User: A glutamate near the end of a helix, with acidic neighbours on both sides, marks this site on an HTH arsR-type domain-containing protein from the Patescibacteria group.

The target is: MNKYMKKMERILKALANQRRLAILKYLKENKESPVAEIAEEIDLSFKATSKHLGVLSAADIVEKEQRSLQMFYRLSDNQQLPAKYIISLL

The starting nanobody is: EVQLVESGGGLVQPGRSLTLSCAASGFTSSNGVMGWYRQAPGKQRELVAAIRGGVTNYADSVKGRFTISRDNAKNSIYLQMNSLRPEDTALYYCARIYGYYIPPIVVWGQGTQVTVSS

In silico complex, binder last:
């Protein structure tokens, strides 16, 4: 079994979506943000945005932090190479 | 659903002023990018002015004559157009700009006509 290849696949699948790429560009420029603000700037519902952020979080591309009643997201400090390259192009 | 409704266009003489208004609904845009575009007959639609938070940006052709402003309580933006010239004649569109897509996604209003003529 090749754990490296499985992780690479998970990262690439998480990046292969226009909405998730727009979210990453937003977080690159705004550092961190609650889900509702991301949703408004990407023109998505709160629920759809939360699902996309979940996919990115499961691939370790973004990190989340609960602050009071809001969940905040930011780009991970330690990004894997394919994610680092794609985000640099945004 | 995002909706943008422009008003305030009309026929004016050169050197006069107009104020365009845009009422927005379907989003709360305190930090969103909004702006005004215009399209003259036979020309491409061009950005005239944009506002993001308190930061404004203008096309060179209108700097010093036009002022964009935002009233967050009314979810509206405005374009004060002073010292109007015949070349400002165009259909003016309010826009919500989603700049985190490549290329940017722009949602347009229906437009309001400004005609500057003797």
């Amino acid at each position: 079994m090749n754990k490296y290849m499985k992780k690479m696949e998970r990262i690439l699948k998480a990046l292969a979506n226009q909405r998730r790429l727009a979210i990453l560009k937003y977080l690159k420029e705004n550092k961190e943000s609650p889900v509702a603000e991301i949703a408004e700037e990407i023109d998505l519902s709160f629920k759809a945005t939360s699902k996309h952020l979940g996919v990115l979080s499961a691939a370790d591309i973004v990190e989340k932090e609960q602050r009071s009643l809001q969940m905040f997201y930011r780009l991970s400090d330690n990004q894997q190479l394919p994610a680092k390259y794609i985000i640099s192009l945004l | 659903e995002v909706q943008l409704v422009e008003s305030g266009g009309g026929l004016v003489q050169p050197g006069r002023s107009l104020t365009l208004s845009c009422a927005a609904s379907g989003f709360t845009s305190s930090n969103g990018v909004m702006g005004w575009y215009r399209q003259a007959p036979g020309k491409q639609r061009e950005l005239v002015a944009a506002i993001r938070g308190g930061v404004t940006n203008y096309a060179d052709s209108v700097k010093g004559r036009f002022t964009i402003s935002r009233d967050n309580a009314k979810n509206s933006i405005y374009l004060q157009m002073n010292s109007l010239r015949p070349e400002d004649t165009a259909l003016y569109y309010c826009a919500r700009i989603y700049g985190y897509y490549i290329p940017p996604i722009v949602v347009w209003g229906q437009g309001t006509q400004v005609t500057v003529s003797s």

How are its variants judged?

Reply: Both the structures and the effects on binding are computed by a model, with nothing measured. Each variant is compared with the parent, the best design so far. Numbering runs sequentially along each chain, without an antibody scheme.

User: What does S29R/Y98R do? The binder's Ser29 in CDR1 grazes target Glu40, and its Tyr98 in CDR3 lies against target Glu41 and Asp43.

Reply: It ranks lower, so the parent stays. Arg98 forms a salt bridge with target Asp43, but binder Arg96 trades Glu41 for Asp43, and CDR1 loses packing and a hydrogen bond at Glu40. Those losses may outweigh the new charge pairs.

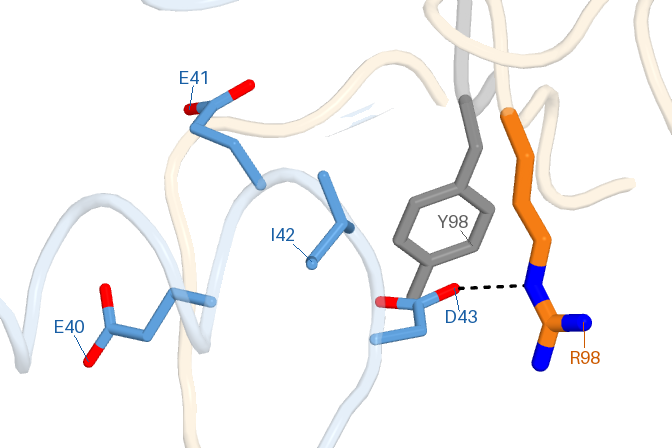
Y98R is shown near target Glu40, Glu41 and Asp43, with the old side chain gray, the new one orange and target residues blue. Only one of the repeated predictions is pictured each time, with dashes for its possible hydrogen bonds; a bond that most other predictions lack is treated as absent in the text.

User: And G99L/Y100A, in CDR3? Gly99 skims target Lys25, while Tyr100 contacts target Ala22, Lys25, Tyr26, Glu29, Glu41 and Ile42 and hydrogen-bonds to Asn30.

Reply: This variant ranks higher and becomes the parent. Ala100 keeps only Ala22, but the Leu99 backbone bonds to target Lys25, and binder Tyr101 gains a hydrogen bond to Arg19. Removing the bulky ring may let the loop settle better, though neither edit is tested alone.

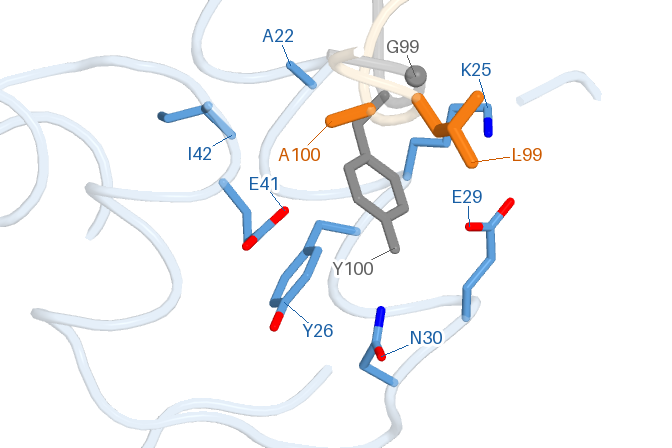
G99L/Y100A is shown with target Ala22, Lys25, Tyr26 and Glu41.

User: What about T28I/G54T? Thr28 makes a backbone hydrogen bond to target Glu40, and Gly54 in CDR2 has no stable contact.

Reply: The pair is expected to enhance affinity and is carried forward. Ile28 rests against Glu40, while binder Ser29 gains a hydrogen bond to Glu37 and packing against Glu41. Thr54 finds no lasting partner, so a better-seated CDR1 is the likelier explanation.

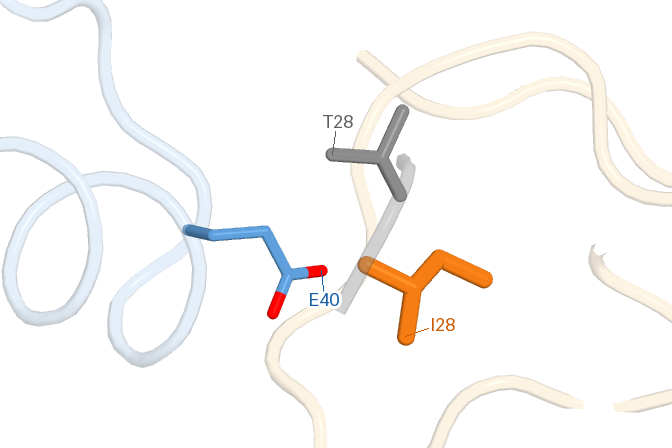
T28I is shown beside target Glu40.

User: How does F27N/Y98F/L99F fare? Phe27 leans on target Glu37 and Glu40, Tyr98 on Glu41 and Asp43, and the Leu99 backbone bonds to Lys25.

Reply: It ranks far lower and is dropped. No reliable binding arrangement emerges, so contacts cannot show which edit is responsible.

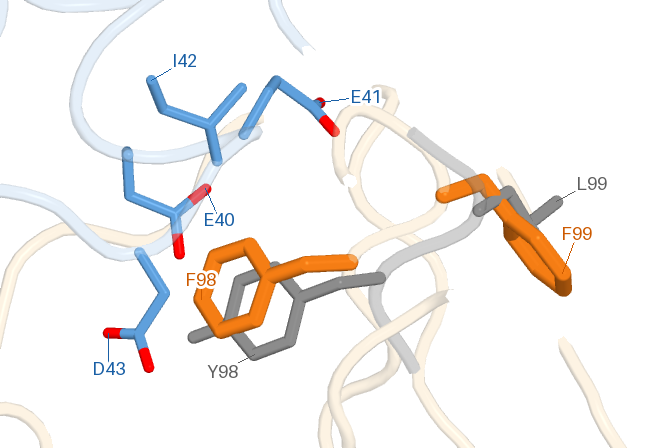
Y98F/L99F is overlaid on the parent's pose near target Glu41 and Asp43.

User: And Y98R/L99I, starting from those same Tyr98 and Leu99 contacts?

Reply: The ranking is essentially unchanged, and the parent stays. Arg98 forms salt bridges with target Glu40 and Asp43, and Ile99 keeps the backbone bond to Lys25. Binder Ile28 slips off Glu40, perhaps offsetting any gain.

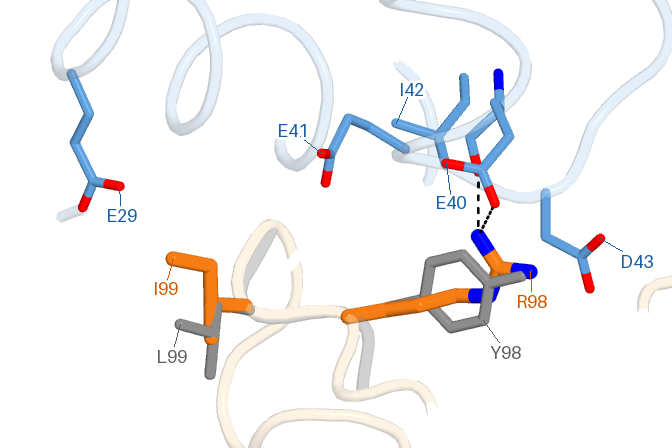
Y98R/L99I is shown with target Glu29, Glu40, Glu41 and Asp43.

User: What happens with F27Y/I28R? Both old residues touch target Glu40, and Phe27 also meets Glu37.

Reply: It is expected to reduce affinity sharply and is not kept. The nanobody docks differently, with Tyr27 against target Ser33, Pro34 and Glu37, and the Arg28 backbone bonded to target Asn30. The nonpolar pair may help hold the parent's orientation.

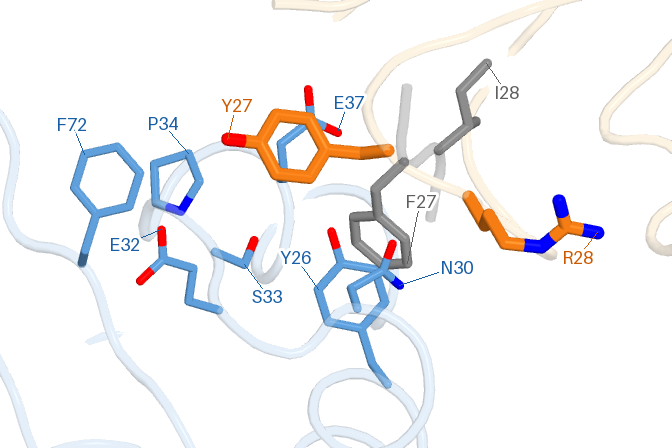
F27Y/I28R is shown near target Asn30, Ser33, Pro34 and Glu37, with the old binder overlaid on the new pose.

User: What of R96N/Y98W? Arg96 in CDR3 forms salt bridges with target Glu40 and Glu41, while Tyr98 covers Glu41 and Asp43.

Reply: This one ranks far lower and is discarded. Its placement is uncertain, but removing a positive charge that faces two carboxylates is a plausible cost.

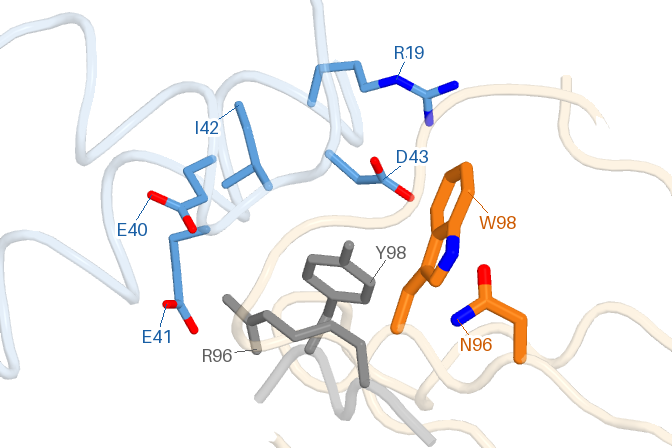
R96N/Y98W is shown with target Arg19, Glu40, Glu41 and Asp43.

User: And I28Y/R52L? Ile28 sits against target Glu40, and Arg52 in CDR2 just brushes target Asn30.

Reply: It ranks much lower, leaving the parent in place. Tyr28 hardly reaches Glu40, Leu52 has no stable partner, and binder Phe27 and Ser29 lose contacts with the acidic helix. The larger ring may unsettle CDR1, though losing the charge of Arg52 could also matter.

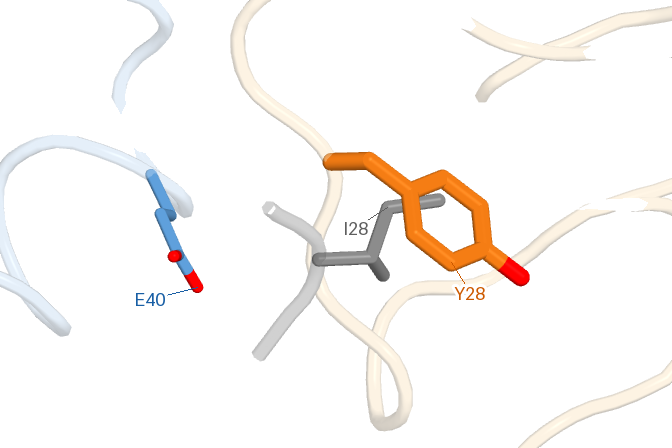
I28Y is shown next to target Glu40.

User: How about F27G/L99D? Phe27 contacts target Glu37 and Glu40, and Leu99 has its backbone bond to Lys25.

Reply: These edits are expected to reduce affinity and are set aside. Asp99 preserves the backbone bond, but Gly27 only grazes Glu40, and binder Ile28 and Ser29 lose contacts. The phenyl ring may brace its CDR1 neighbours.

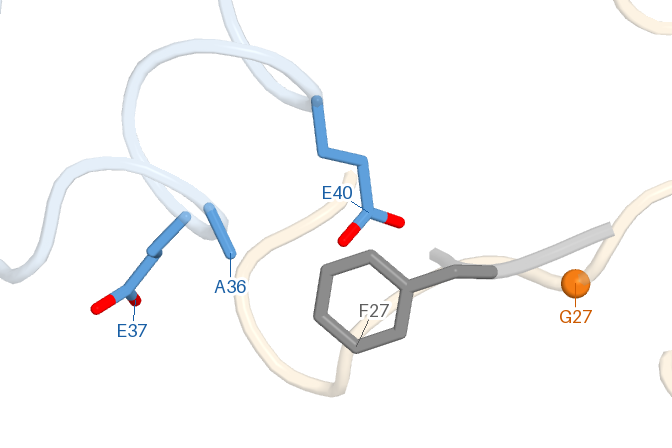
F27G is shown with target Ala36, Glu37 and Glu40.

User: What does S29Y/R96K/A100Y do? Ser29 hydrogen-bonds to target Glu37, Glu40 and Glu41, Arg96 pairs with the latter two, and Ala100 touches Ala22.

Reply: The variant ranks far lower and is dropped. Tyr29 packs without those hydrogen bonds, and Lys96 pairs only with Glu41. Tyr100 makes broad contact again, yet binder Leu99 loses its bond to Lys25. Added bulk apparently fails to repay the lost polar interactions.

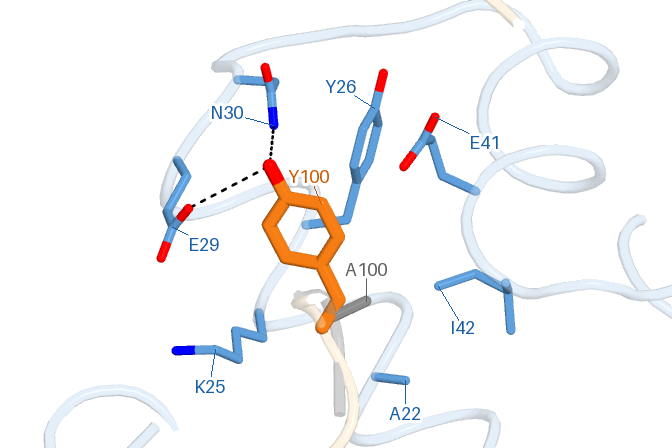
A100Y is shown among target Ala22, Lys25, Tyr26, Glu29 and Asn30.

User: And S30E/A100D? Binder Ser30 lightly touches target Glu37, and Ala100 rests on Ala22.

Reply: They are expected to reduce affinity greatly, so neither is kept. There is no dependable structure to inspect, but new carboxylates may be repelled by this acidic surface.

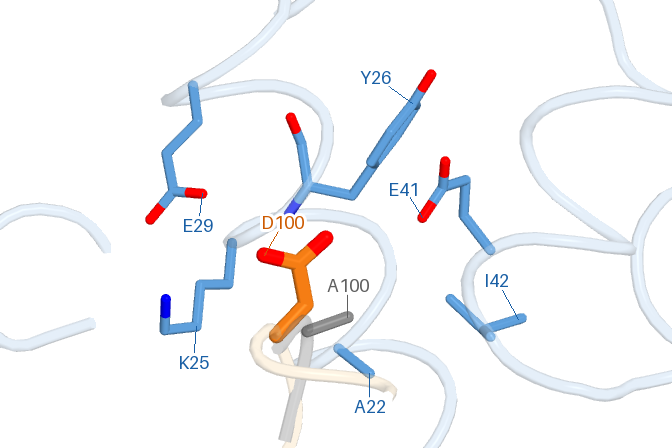
A100D is overlaid on the parent's pose near target Ala22, Lys25 and Glu41.

User: What about Y98R/A100G? Tyr98 lies on target Glu41 and Asp43, and Ala100 on Ala22.

Reply: It ranks far lower than the parent, which stays, and its docking is uncertain. Since Y98R is tolerated alongside L99I, suspicion falls on glycine, which removes a packing methyl group and loosens the backbone.

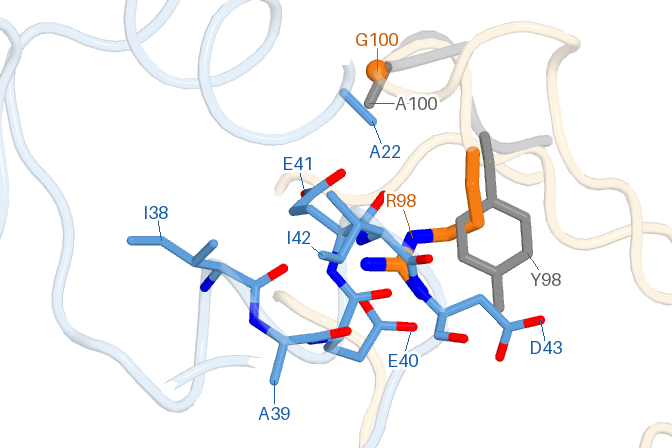
Y98R/A100G is overlaid on the parent's pose near target Ala22, Glu40, Glu41 and Asp43.

User: How does S29R/Y98R/V106I fare? Ser29 bonds to target Glu37, Glu40 and Glu41, Tyr98 touches Glu41 and Asp43, and Val106 in CDR3 has no lasting contact.

Reply: It ranks higher and becomes the parent. Arg29 lies along target Tyr26 and Glu37 and forms a salt bridge with Glu41. Arg98 pairs with Glu40 and Asp43 and bonds to the target backbone. The backbones of binder Leu99 and Ala100 now bond to Glu41, while that of Gly32 lets go. Ile106 makes no steady contact.

The same arginines rank lower in the starting design, so their value probably depends on the intervening loop edits, although an indirect effect of V106I remains possible.

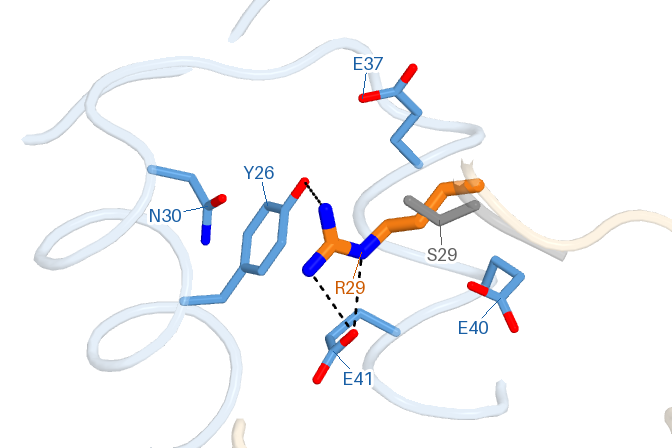
S29R is shown with target Tyr26, Glu37, Glu40 and Glu41.

User: And R52T/R96Y/R98Y? Arg52 skims target Glu29 and Asn30, while Arg96 and Arg98 between them pair with Glu40, Glu41 and Asp43.

Reply: This is expected to reduce affinity steeply and is discarded. The model cannot place it reliably, plausibly because so much of the charge complementing the acidic patch is gone.

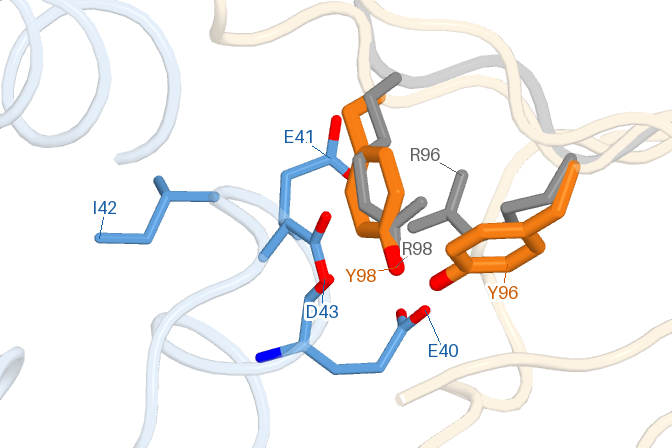
R96Y/R98Y is overlaid on the parent's pose near target Glu40, Glu41 and Asp43.

User: What happens with I28T/Y101F? Ile28 touches target Glu40. Tyr101 nestles against target Arg19, Ala22 and Ile42, hydrogen-bonding to Arg19 and the Ile42 backbone.

Reply: It ranks much lower and is not kept. Phe101 retains the packing but loses the hydrogen bonds, suggesting that the hydroxyl matters. Thr28 also scarcely reaches Glu40, so the cost may be shared.

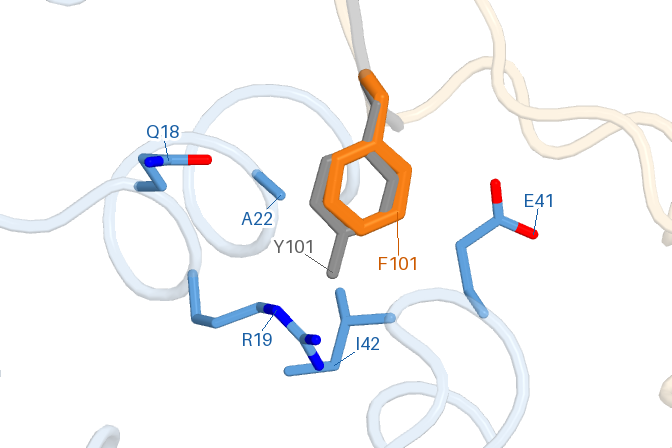
Y101F is shown with target Arg19, Ala22 and Ile42.

User: What of R52L/R96I/I102V? Arg52 brushes target Glu29 and Asn30, Arg96 pairs with Glu40 and Glu41, and Ile102 leans on Lys25.

Reply: The variant ranks far lower, and the parent stays. Without a trustworthy structure the cause is unclear, though every variant that replaces Arg96 falls steeply, always in company with other edits.

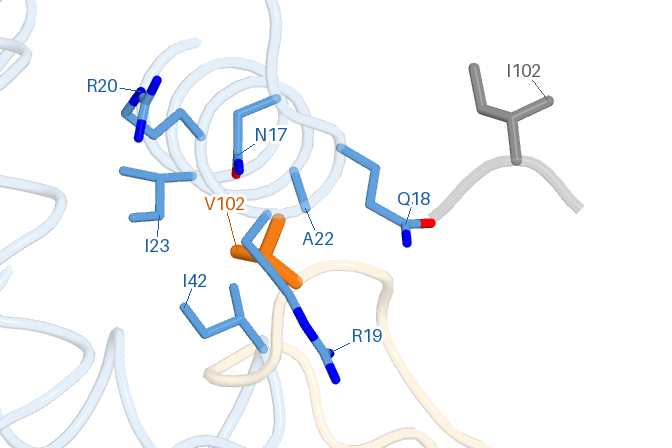
I102V is overlaid on the parent's pose near target Gln18, Arg19 and Ala22.

User: Which design is best overall?

Reply: The one carrying T28I/S29R/G54T/Y98R/G99L/Y100A/V106I, which ranks far higher than the start and has a confidently predicted interface.

Its sequence is: EVQLVESGGGLVQPGRSLTLSCAASGFIRSNGVMGWYRQAPGKQRELVAAIRGTVTNYADSVKGRFTISRDNAKNSIYLQMNSLRPEDTALYYCARIRLAYIPPIIVWGQGTQVTVSS

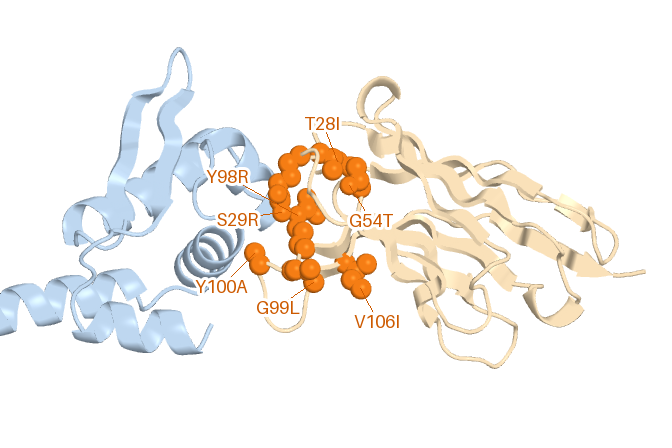
The final complex is shown with the target pale blue, the binder pale orange and side chains that differ from the start as orange spheres.

User: So what does this target want from a binder?

Reply: The predictions favor arginines at binder positions 29, 96 and 98, surrounding target Glu40, Glu41 and Asp43, provided the neighbouring loop residues suit them. In CDR1, that means nonpolar Phe27 and Ile28 against the acidic helix. In CDR3, it means backbone hydrogen bonds from Leu99, a small alanine at 100, Ile102 against target Lys25, and Tyr101 offering both a ring and a hydroxyl near target Arg19 and Ile42.

Because the edits come in groups, individual preferences are inferences. The predictions disfavor variants that replace Arg96, disturb the nonpolar CDR1 pair, add acidic side chains to the contact loops, put glycine or tyrosine at 100, or remove the hydroxyl of Tyr101.